# A nanobody interface on the sheet of a polyketide cyclase

The nanobody covered a set of neighboring β-strands and their connecting loops on a polyketide cyclase from a Myxococcales bacterium. This surface was rich in acidic side chains, interspersed with threonines, a few hydrophobic residues, and glycines that left the backbone accessible. All structures and changes in binding described here came from computation, not experiment.

Target sequence: MARFVDAIDLPVPPETAFDYLADFHRTAEWDPGVVEAERLTPEPSREGSVFRVVVSFLGRRMPLEYTITHYDRPHRLILEGGDDSLHSLDELTFSAREGGTRVTYEARLELSGIRRIADPLLDVAFQLIGRFASRGLRERFAAAGGSARPRKVA

Starting nanobody sequence: QVQLQESGGGLVQAGSSLRLACAATGSIFIIYQMGWYRQAPGKQRGMVAIILSDGRTDYADSVKGRFTISRDNAKNTVYLQMNSLKPEDTATYYCHAVIRRPGSSYGFFGPYWGQGTQVTVSS

Folding the sequences together gives this model.
């Protein structure tokens, strides 16, 4: 299992950050690993909303489909997808703080059948992809008045 | 894994009704969500109707009042009753399911998709 956790300070209220990230097809706007994305369910996002996201991973395009399995606006959001060969989970929590919102992003990826061979390389690749995605999200919200330093979960 | 088998598609005249069925089978699982999506040529696949494990339903605006989703939990089967069919309802209809596996701390899987069943509505 590969796991990535980061905390990102965004210069917007929790409701704004939550609503943007709950529209999970918008990952194409900020995550450099996302090649394309689409919403399969009508707006607004809610529990049961489905998204198709095509990621570039290990040199290949991988379509992944996510379902919102927990929707607690504006506090907590979980998206999950997968089959017997792959399970992906993204968990986001949102807390108010001075000047905006702290978003804690936890991503988990589990591969079956070949995990023993790929685990060390998968974890390194997952950390790099997660760091680029975190930077992309921070930059997406960078406004003329705001500059947030990256935060890492120890 | 989960396999989804659709039935009930076909060619009908405008104003007719059809009933689609989708049965979920496979290894041990708990249905979290089932539903129907459709895709017409040149269009994106989009939701028609979904039903969650707690009974909540949702429908595309274009089918509200005409289509009704229902389920039989004992058979892991979802149905779509389609009344007052229009030519714009012509599409391939896909069943989907999201499942949970017993014994998993985090474990919602899918969506799994059926092969699709063609519904064609002639004017």
């Amino acid at each position: 299992m590969a796991r990535f956790v980061d905390a990102i300070d965004l210069p917007v209220p929790p409701e704004t950050a939550f609503d943007y990230l709950a529209d999970f097809h918008r990952t194409a706007e900020w995550d450099p690993g996302v090649v394309e994305a689409e919403r399969l369910t009508p707006e607004p996002s809610r529990e049961g909303s489905v998204f198709r996201v095509v990621v570039s991973f290990l040199g290949r395009r991988m379509p992944l489909e996510y379902t919102i399995t927990h929707y607690d606006r504006p506090h907590r959001l979980i998206l999950e997808g997968g089959d017997d060969s792959l399970h992906s989970l993204d968990e986001l929590t949102f807390s108010a703080r001075e000047g905006g919102t702290r978003v804690t992003y936890e991503a988990r990826l589990e591969l079956s059948g070949i995990r023993r061979i790929a685990d060390p390389l998968l974890d390194v690749a997952f950390q790099l992809i997660g760091r680029f995605a975190s930077r992309g999200l921070r930059e997406r919200f960078a406004a003329a008045g705001g500059s947030a330093r990256p935060r890492k979960v120890a | 894994q989960v396999q989804l088998q659709e039935s009930g598609g076909g060619l009908v005249q405008a104003g007719s009704s059809l009933r689609l069925a989708c049965a979920a089978t496979g290894s041990i699982f708990i249905i979290y969500q089932m539903g129907w999506y459709r895709q017409a040529p040149g269009k994106q696949r989009g939701m028609v109707a979904i039903i969650l494990s707690d009974g909540r339903t949702d429908y595309a605006d274009s089918v509200k009042g005409r289509f009704t989703i229902s389920r039989d939990n004992a058979k892991n089967t979802v149905y779509l009753q389609m009344n007052s069919l229009k030519p714009e309802d012509t599409a391939t209809y896909y069943c989907h399911a999201v499942i949970r596996r017993p014994g998993s701390s985090y474990g919602f899987f899918g969506p799994y998709w059926g092969q699709g069943t063609q519904v064609t509505v002639s004017s």

Residues were numbered sequentially along each chain, not by an antibody scheme. In the starting model, the binder's third variable loop, CDR3, lay across target Glu65, Thr67, Thr69 and the stretch from Glu80 to His87. CDR1 and CDR2 met target Arg46, Glu47 and Gly48, while the framework reached target Glu38 and Leu40 through Pro42. Each design made two swaps in the reference, meaning the best binder so far, so each outcome belonged to a pair.

## CDR2 and the sheet-facing side of CDR3

The first design changed aspartate 58 to serine and proline 111 to valine, and was predicted to diminish binding greatly. In the reference, binder Asp58 formed a salt bridge with target Arg46, and binder Pro111 rested against target Glu65. The variant could not be placed reliably, so its contacts were unknown. Proline restricts the backbone, and its loss may have loosened CDR3.

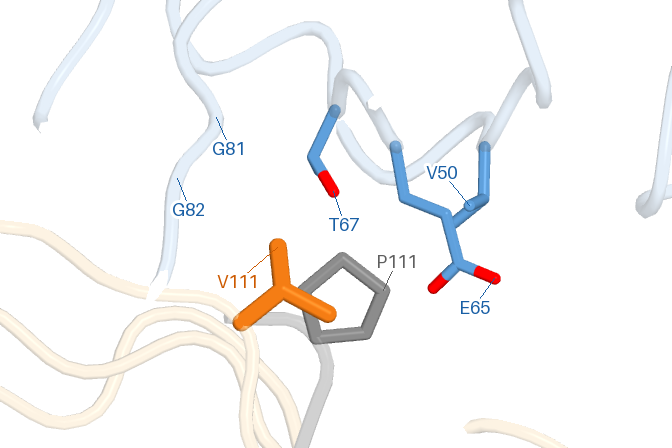
Proline 111 to valine near target Val50, Glu65 and Thr67, with the old side chain in gray, the new one in orange and target residues in blue. Each close-up shows one of several predicted models, with close polar atoms joined by dashes; the description keeps to bonds found in a majority of the models.

Pairing aspartate 58 to serine with tyrosine 106 to leucine was expected to hurt. Binder Tyr106 had only grazed target His87, while Asp58 had supplied the charge opposite target Arg46. No dependable pose emerged to show which swap mattered, and the starting binder remained the reference.

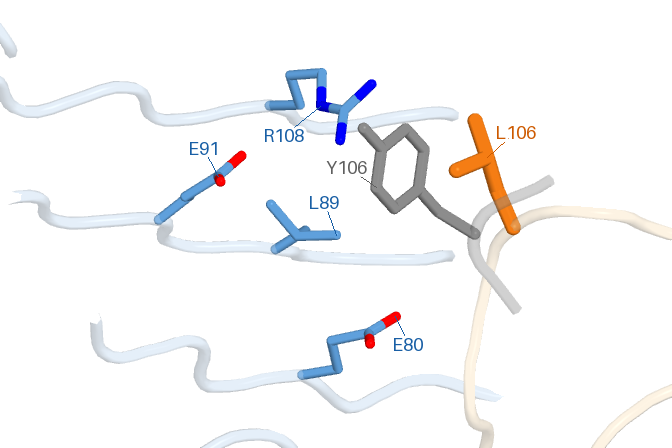
Tyrosine 106 to leucine, with target Glu80, Leu89, Glu91 and Arg108.

Aspartate 58 to proline, together with phenylalanine 108 to isoleucine, was predicted to boost binding. Binder Ile108 did what the phenylalanine had done, lying against target Thr69 and Glu80 and hydrogen bonding through its backbone to target Glu80 and His87. An aromatic ring therefore seemed unnecessary there. Binder Pro58 only brushed target Arg46, binder Arg56 lost its salt bridge to target Glu47, and framework Met47 lost its contacts with target Leu40 and Thr41. These contacts did not explain the gain, but they suggested that the Asp58 salt bridge was dispensable. This design became the reference.

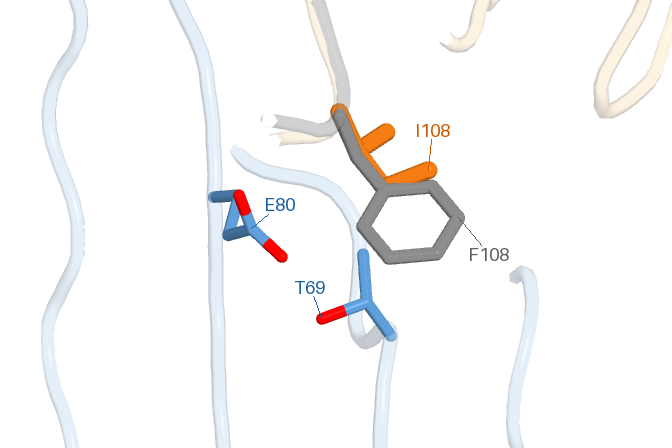
Phenylalanine 108 to isoleucine beside target Thr69 and Glu80.

## CDR3 and CDR1 along the strands

Swapping glycine 110 to asparagine and proline 111 to isoleucine was strongly disfavored by the calculation. Binder Gly110 had shared a main-chain hydrogen bond with target Gly82, and Pro111 had lain against target Val50 and Glu65. The variant had no trustworthy pose, although a poor fit was plausible where the two backbones ran so close.

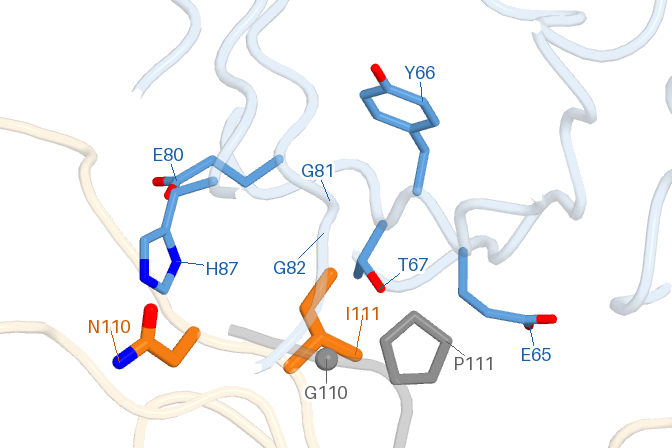
Glycine 110 to asparagine and proline 111 to isoleucine, with target Glu65, Thr67, Gly82 and His87.

The design carrying tyrosine 32 to asparagine and glycine 110 to lysine was predicted to be very harmful. The binder shifted, and its residue 32 traded a hydrogen bond with target Glu47 for one with target Glu80. Binder Lys110 formed a salt bridge with target Asp84 in place of the backbone bond to target Gly82, and binder Gln33 let go of target Gly48. A new charge pair apparently could not make up for the disturbed seating.

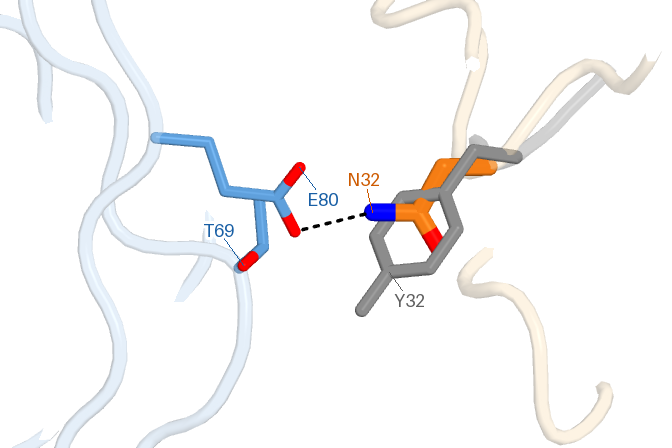
Tyrosine 32 to asparagine near target Thr69 and Glu80, with the old binder laid onto the new pose.

Valine 98 to serine, combined with glycine 110 to asparagine, was expected to hurt severely. Binder Val98 had made only slight contact with target Thr67, and the new complex was too uncertain to interpret. Both designs containing Asn110 thus fared badly, which cast suspicion on that swap without isolating it.

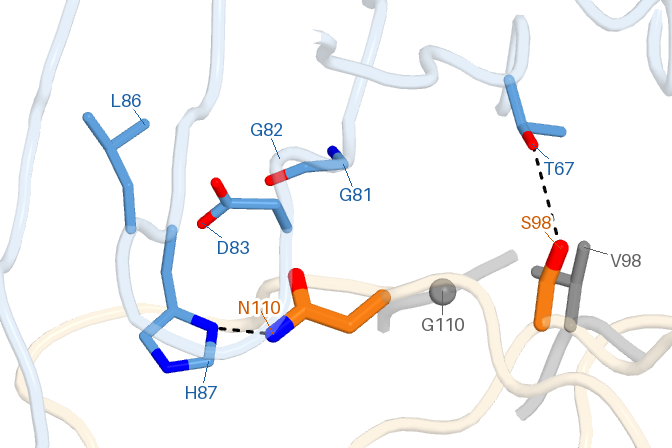
Valine 98 to serine and glycine 110 to asparagine, with target Thr67, Gly82, Asp83 and His87.

Changing tyrosine 32 to arginine and proline 58 to threonine was predicted to be deleterious. Binder Arg32 replaced the tyrosine's hydrogen bond to target Glu47 with a salt bridge and also bonded to the backbone of target Thr69. Binder Thr58 hydrogen bonded to target Arg46, and binder Arg56 regained its bridge to target Glu47. The added contacts did not account for the result, though exposed polar pairs often repay little of the cost of shedding water.

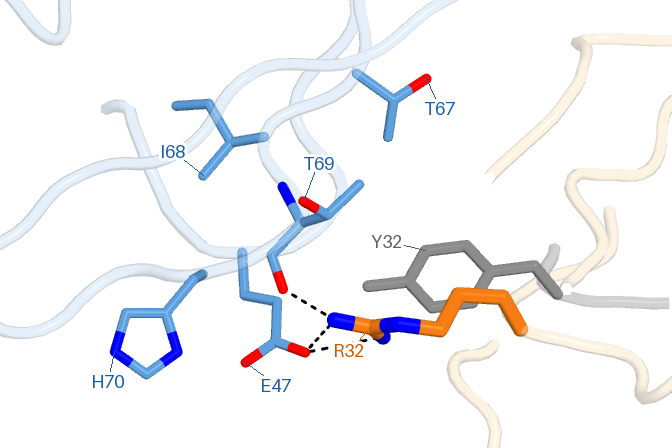
Tyrosine 32 to arginine among target Glu47, Thr67, Ile68 and Thr69.

Serine 105 to asparagine with glycine 107 to serine was disfavored by the calculation. Neither new residue held a steady contact, whereas binder Gly107 had skimmed target Glu80 and His87. The pose moved, bringing binder Tyr32 against target Thr67 and separating binder Phe109 from target Gly82. The swaps may have acted through the shape of the loop.

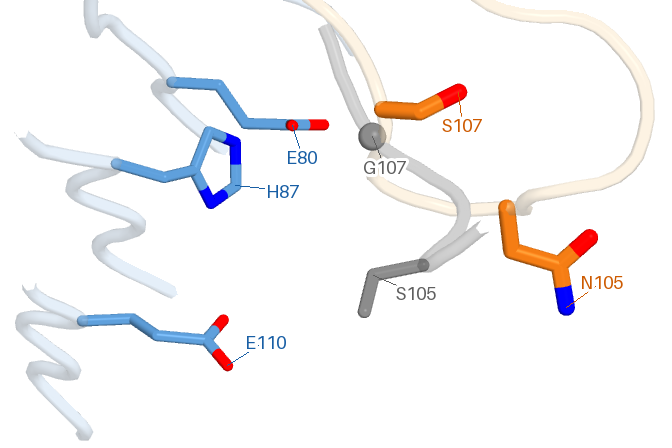
Serine 105 to asparagine and glycine 107 to serine, with target Glu80, His87 and Glu110.

Phenylalanine 109 to tyrosine and glycine 110 to leucine were together predicted to be beneficial. The loop appeared to slide by one residue. Binder Leu110 gave up the glycine's backbone bond and covered target Gly82 and Asp83, where Phe109 had been. Binder Tyr109 took over from Ile108 against target Thr69 and Glu80, including the backbone hydrogen bond to Glu80, and Ile108 moved onto target His87. Binder His96 and Tyr106 also gained hydrogen bonds to target Glu65 and Glu91, respectively. Leucine plausibly suited the flat patch left by the target's glycines. Both swaps were carried forward in the new reference.

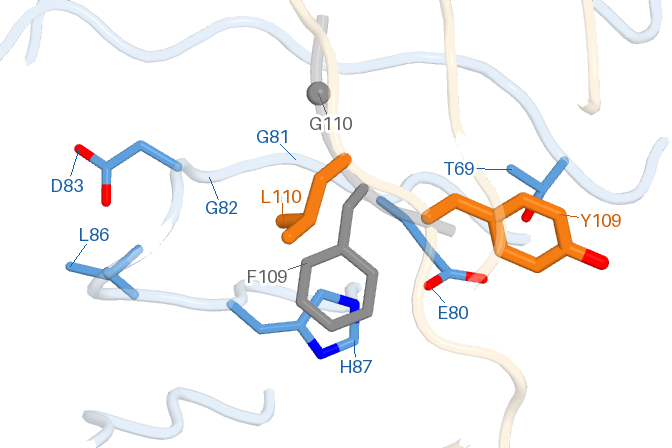
Phenylalanine 109 to tyrosine and glycine 110 to leucine, with target Thr69, Glu80, Gly82, Asp83 and His87.

## Aromatic residues and the base of CDR3

A design with tyrosine 32 to phenylalanine and tyrosine 106 to arginine was predicted to diminish binding. Binder Tyr32 had hydrogen bonded to target Glu47 and the backbone of Thr69, while binder Tyr106 had engaged target Leu89 and Glu91. The variant adopted a different pose, with Phe32 on target Val50 and Arg106 scarcely reaching target Pro63. The Tyr32 hydroxyl may have helped to orient the binder.

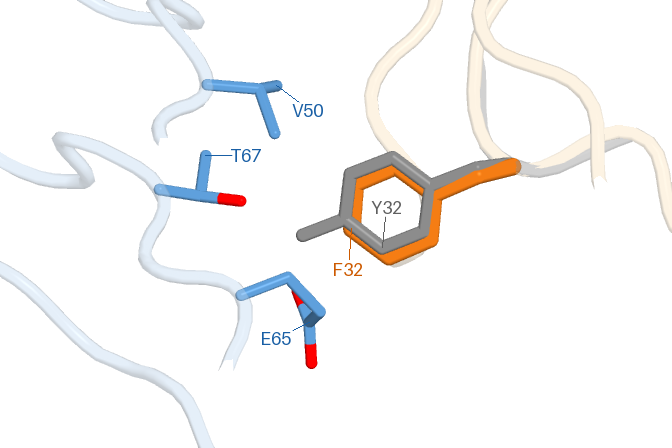
Tyrosine 32 to phenylalanine near target Val50, Glu65 and Thr67, with the old binder laid onto the new pose.

Leucine 110 to aspartate, alongside tyrosine 112 to phenylalanine, was predicted to be highly deleterious. The binder docked differently, with Asp110 forming a salt bridge to target Arg52. Binder Tyr112 had hydrogen bonded to target Asp84, but Phe112 found no lasting partner. A carboxylate was probably unwelcome at the leucine's former place beside target Asp83.

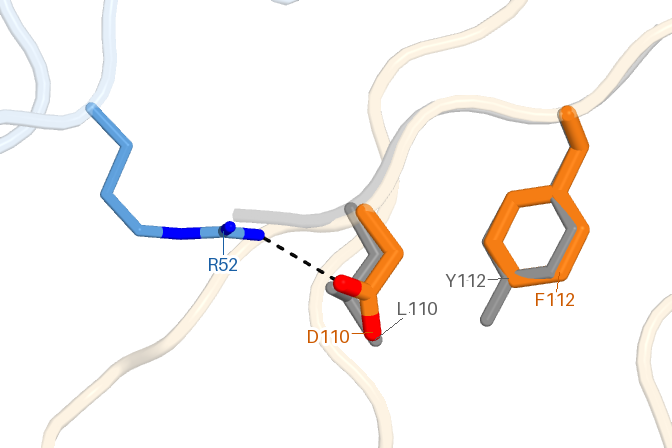
Leucine 110 to aspartate and tyrosine 112 to phenylalanine with target Arg52, the old binder being laid onto the new pose.

Swapping proline 58 to alanine and proline 111 to tyrosine was expected to hurt greatly. Binder Ala58 hardly reached target Arg46. Binder Tyr111 extended beyond the proline's contact with target Glu65 to target Tyr66, Thr67 and Gly81, and hydrogen bonded to target Thr67 and Glu80. CDR2 also gained contacts with target Glu47. However, binder Val98 left target Thr67, and binder Tyr106 and Tyr109 lost their bonds to target Glu91 and Glu80. The large ring seemed to win its contacts at the expense of the surrounding loop.

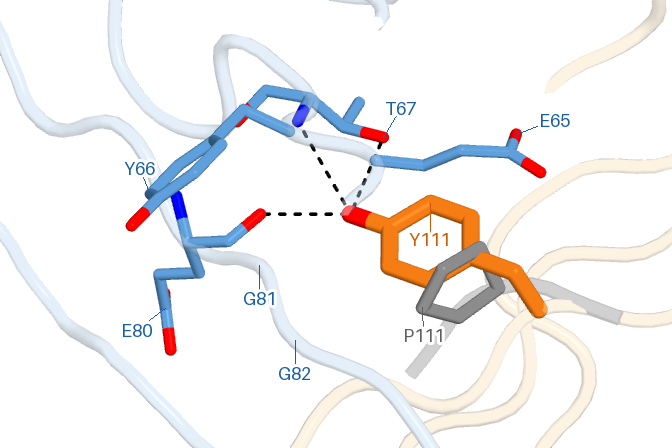
Proline 111 to tyrosine, with target Glu65, Tyr66, Thr67, Glu80 and Gly81.

Isoleucine 50 to lysine with proline 111 to phenylalanine was heavily disfavored by the calculation. Binder Ile50 had lightly touched target Thr41, and Pro111 had sat on target Glu65. No reliable pose was obtained, so either the added charge or the bulky ring could have been responsible.

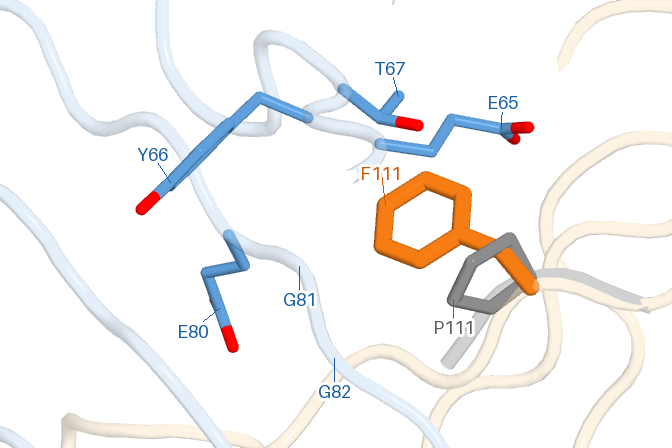
Proline 111 to phenylalanine near target Glu65, Thr67 and Glu80, with the variant laid onto the earlier design's pose.

The combination of serine 53 to alanine and tyrosine 112 to phenylalanine was predicted to diminish binding sharply. Each swap removed only a hydroxyl, yet the pose changed and neither new residue kept a steady contact. Binder Ser53 had merely brushed target Glu47, making the lost bond from Tyr112 to target Asp84 the likelier cause.

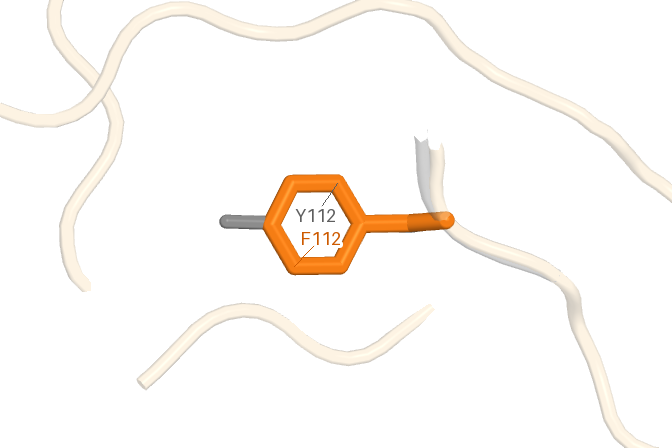
Tyrosine 112 to phenylalanine, with the old binder laid onto the new pose and no target residue near enough to draw.

Serine 105 to lysine and leucine 110 to tyrosine were predicted to be very harmful as a pair. Binder residue 105 had no stable contact before or after. Binder Tyr110 lay on target His87 instead of Gly82 and Asp83, and binder Tyr106 lost its bond to target Glu91. The rigid ring may have fitted this patch less well than leucine.

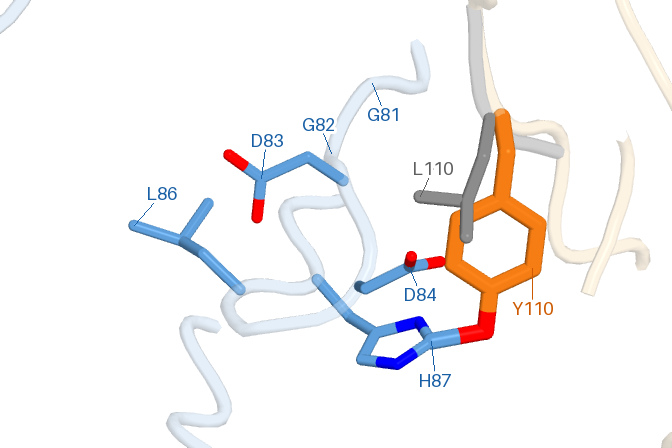
Leucine 110 to tyrosine, with target Gly82, Asp83, Asp84 and His87.

## The CDR2 rim and the body of CDR3

Changing arginine 56 to valine and proline 102 to serine was expected to help. Binder Arg56 had stood close to target Arg46, and the neutral valine, which only grazed it, presumably relieved the repulsion. Binder residue 102 made no steady contact in either form, yet CDR3 resettled. Its Ile108 gained target Ser88 and Leu89, Tyr106 left target Leu89 and Glu91 for Met1, and Tyr109 parted from target Thr69. Either swap could have contributed, and both entered the reference.

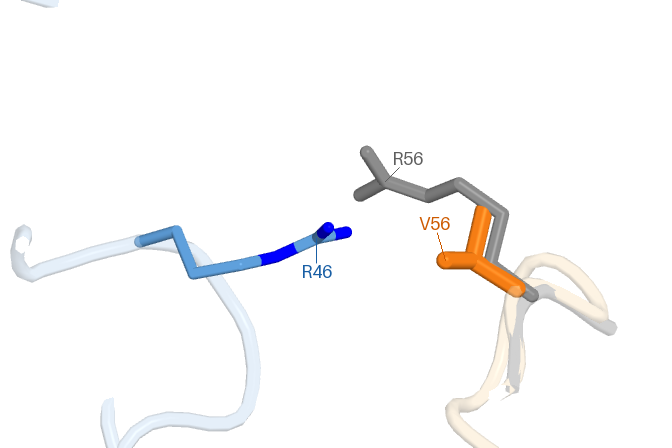
Arginine 56 to valine beside target Arg46.

Leucine 52 to serine, paired with proline 111 to isoleucine, was predicted to be severely deleterious. Binder Leu52 had rested against target Arg46 and Gly48, and Pro111 against target Glu65. The variant could not be positioned with confidence, perhaps because two separate points of support were altered at once.

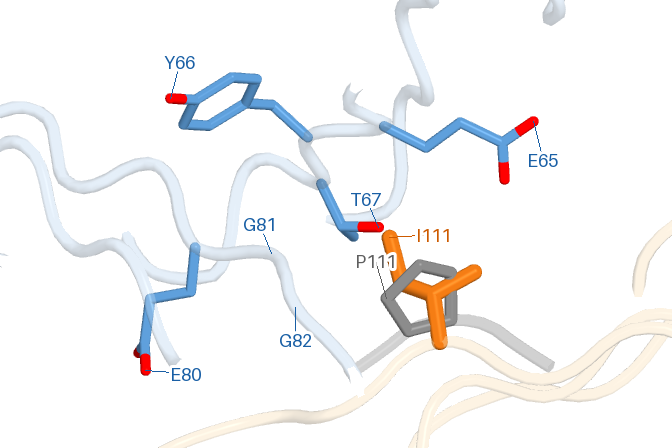
Proline 111 to isoleucine, with target Glu65, Tyr66, Thr67 and Glu80.

Tyrosine 106 to isoleucine with tyrosine 109 to tryptophan was disfavored by the calculation. Binder Ile106 kept the tyrosine's contacts with target Met1 and Glu110. Binder Trp109 retained target Glu80 and added target Thr69, but lacked the main-chain hydrogen bond that Tyr109 had made with target Gly81. The larger ring may have strained that backbone pairing, and the reference stayed unchanged.

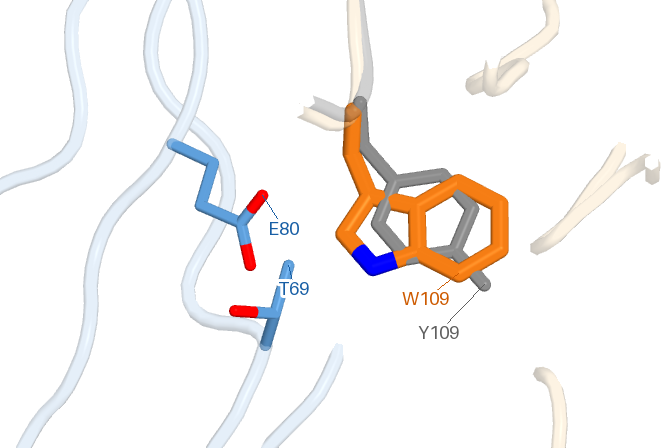
Tyrosine 109 to tryptophan beside target Thr69 and Glu80.

## The interface as a whole

The best design combined six swaps: arginine 56 to valine, aspartate 58 to proline, proline 102 to serine, phenylalanine 108 to isoleucine, phenylalanine 109 to tyrosine and glycine 110 to leucine. Together they were predicted to boost binding greatly over the start, and the interface was modelled with confidence.

Final nanobody sequence: QVQLQESGGGLVQAGSSLRLACAATGSIFIIYQMGWYRQAPGKQRGMVAIILSDGVTPYADSVKGRFTISRDNAKNTVYLQMNSLKPEDTATYYCHAVIRRSGSSYGIYLPYWGQGTQVTVSS

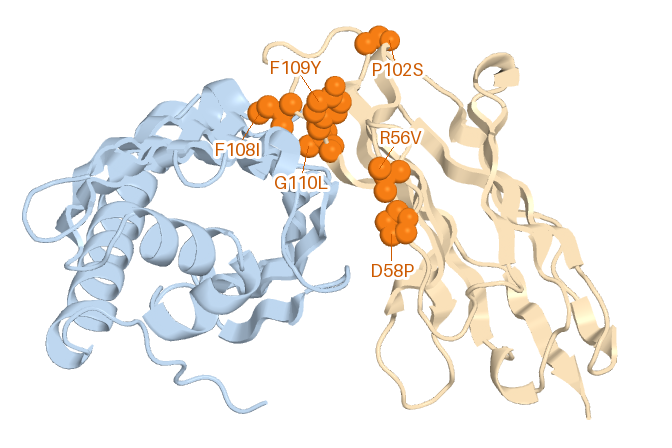
The whole final complex, with the target in pale blue, the binder in pale orange and the side chains that differ from the start as orange spheres.

The predictions favored a CDR3 lying close along the target's strands, with hydrophobic side chains despite the acidic surroundings. Binder Ile108 covered target His87 through Leu89, and binder Leu110 covered target Gly81 and His87. Between these aliphatic residues, Tyr109 bonded through its backbone to target Glu80 and Gly81. Binder His96, Pro111 and Trp113 gathered around target Glu65, with binder Val98 on target Thr67. Every design that replaced Pro111 fared far worse, although none tested that swap alone.

Elsewhere, the calculations preferred tyrosine at binder position 32, where it both packed against and hydrogen bonded to target Glu47 and Thr69, next to binder Gln33 on target Gly48. Around target Arg46, the favored binder offered hydrophobic Leu52, acidic Asp54 as a salt-bridge partner, and an uncharged residue at position 56.

The predictions argued against replacing binder Pro111 or Tyr32, placing polar, charged or aromatic side chains at binder position 110, and leaving positive charge beside target Arg46. They also suggested keeping the hydroxyl of binder Tyr112, even though it was not among the final contacts. Extra salt bridges or hydrogen bonds were not enough to make a design favorable, particularly when existing backbone hydrogen bonds were lost.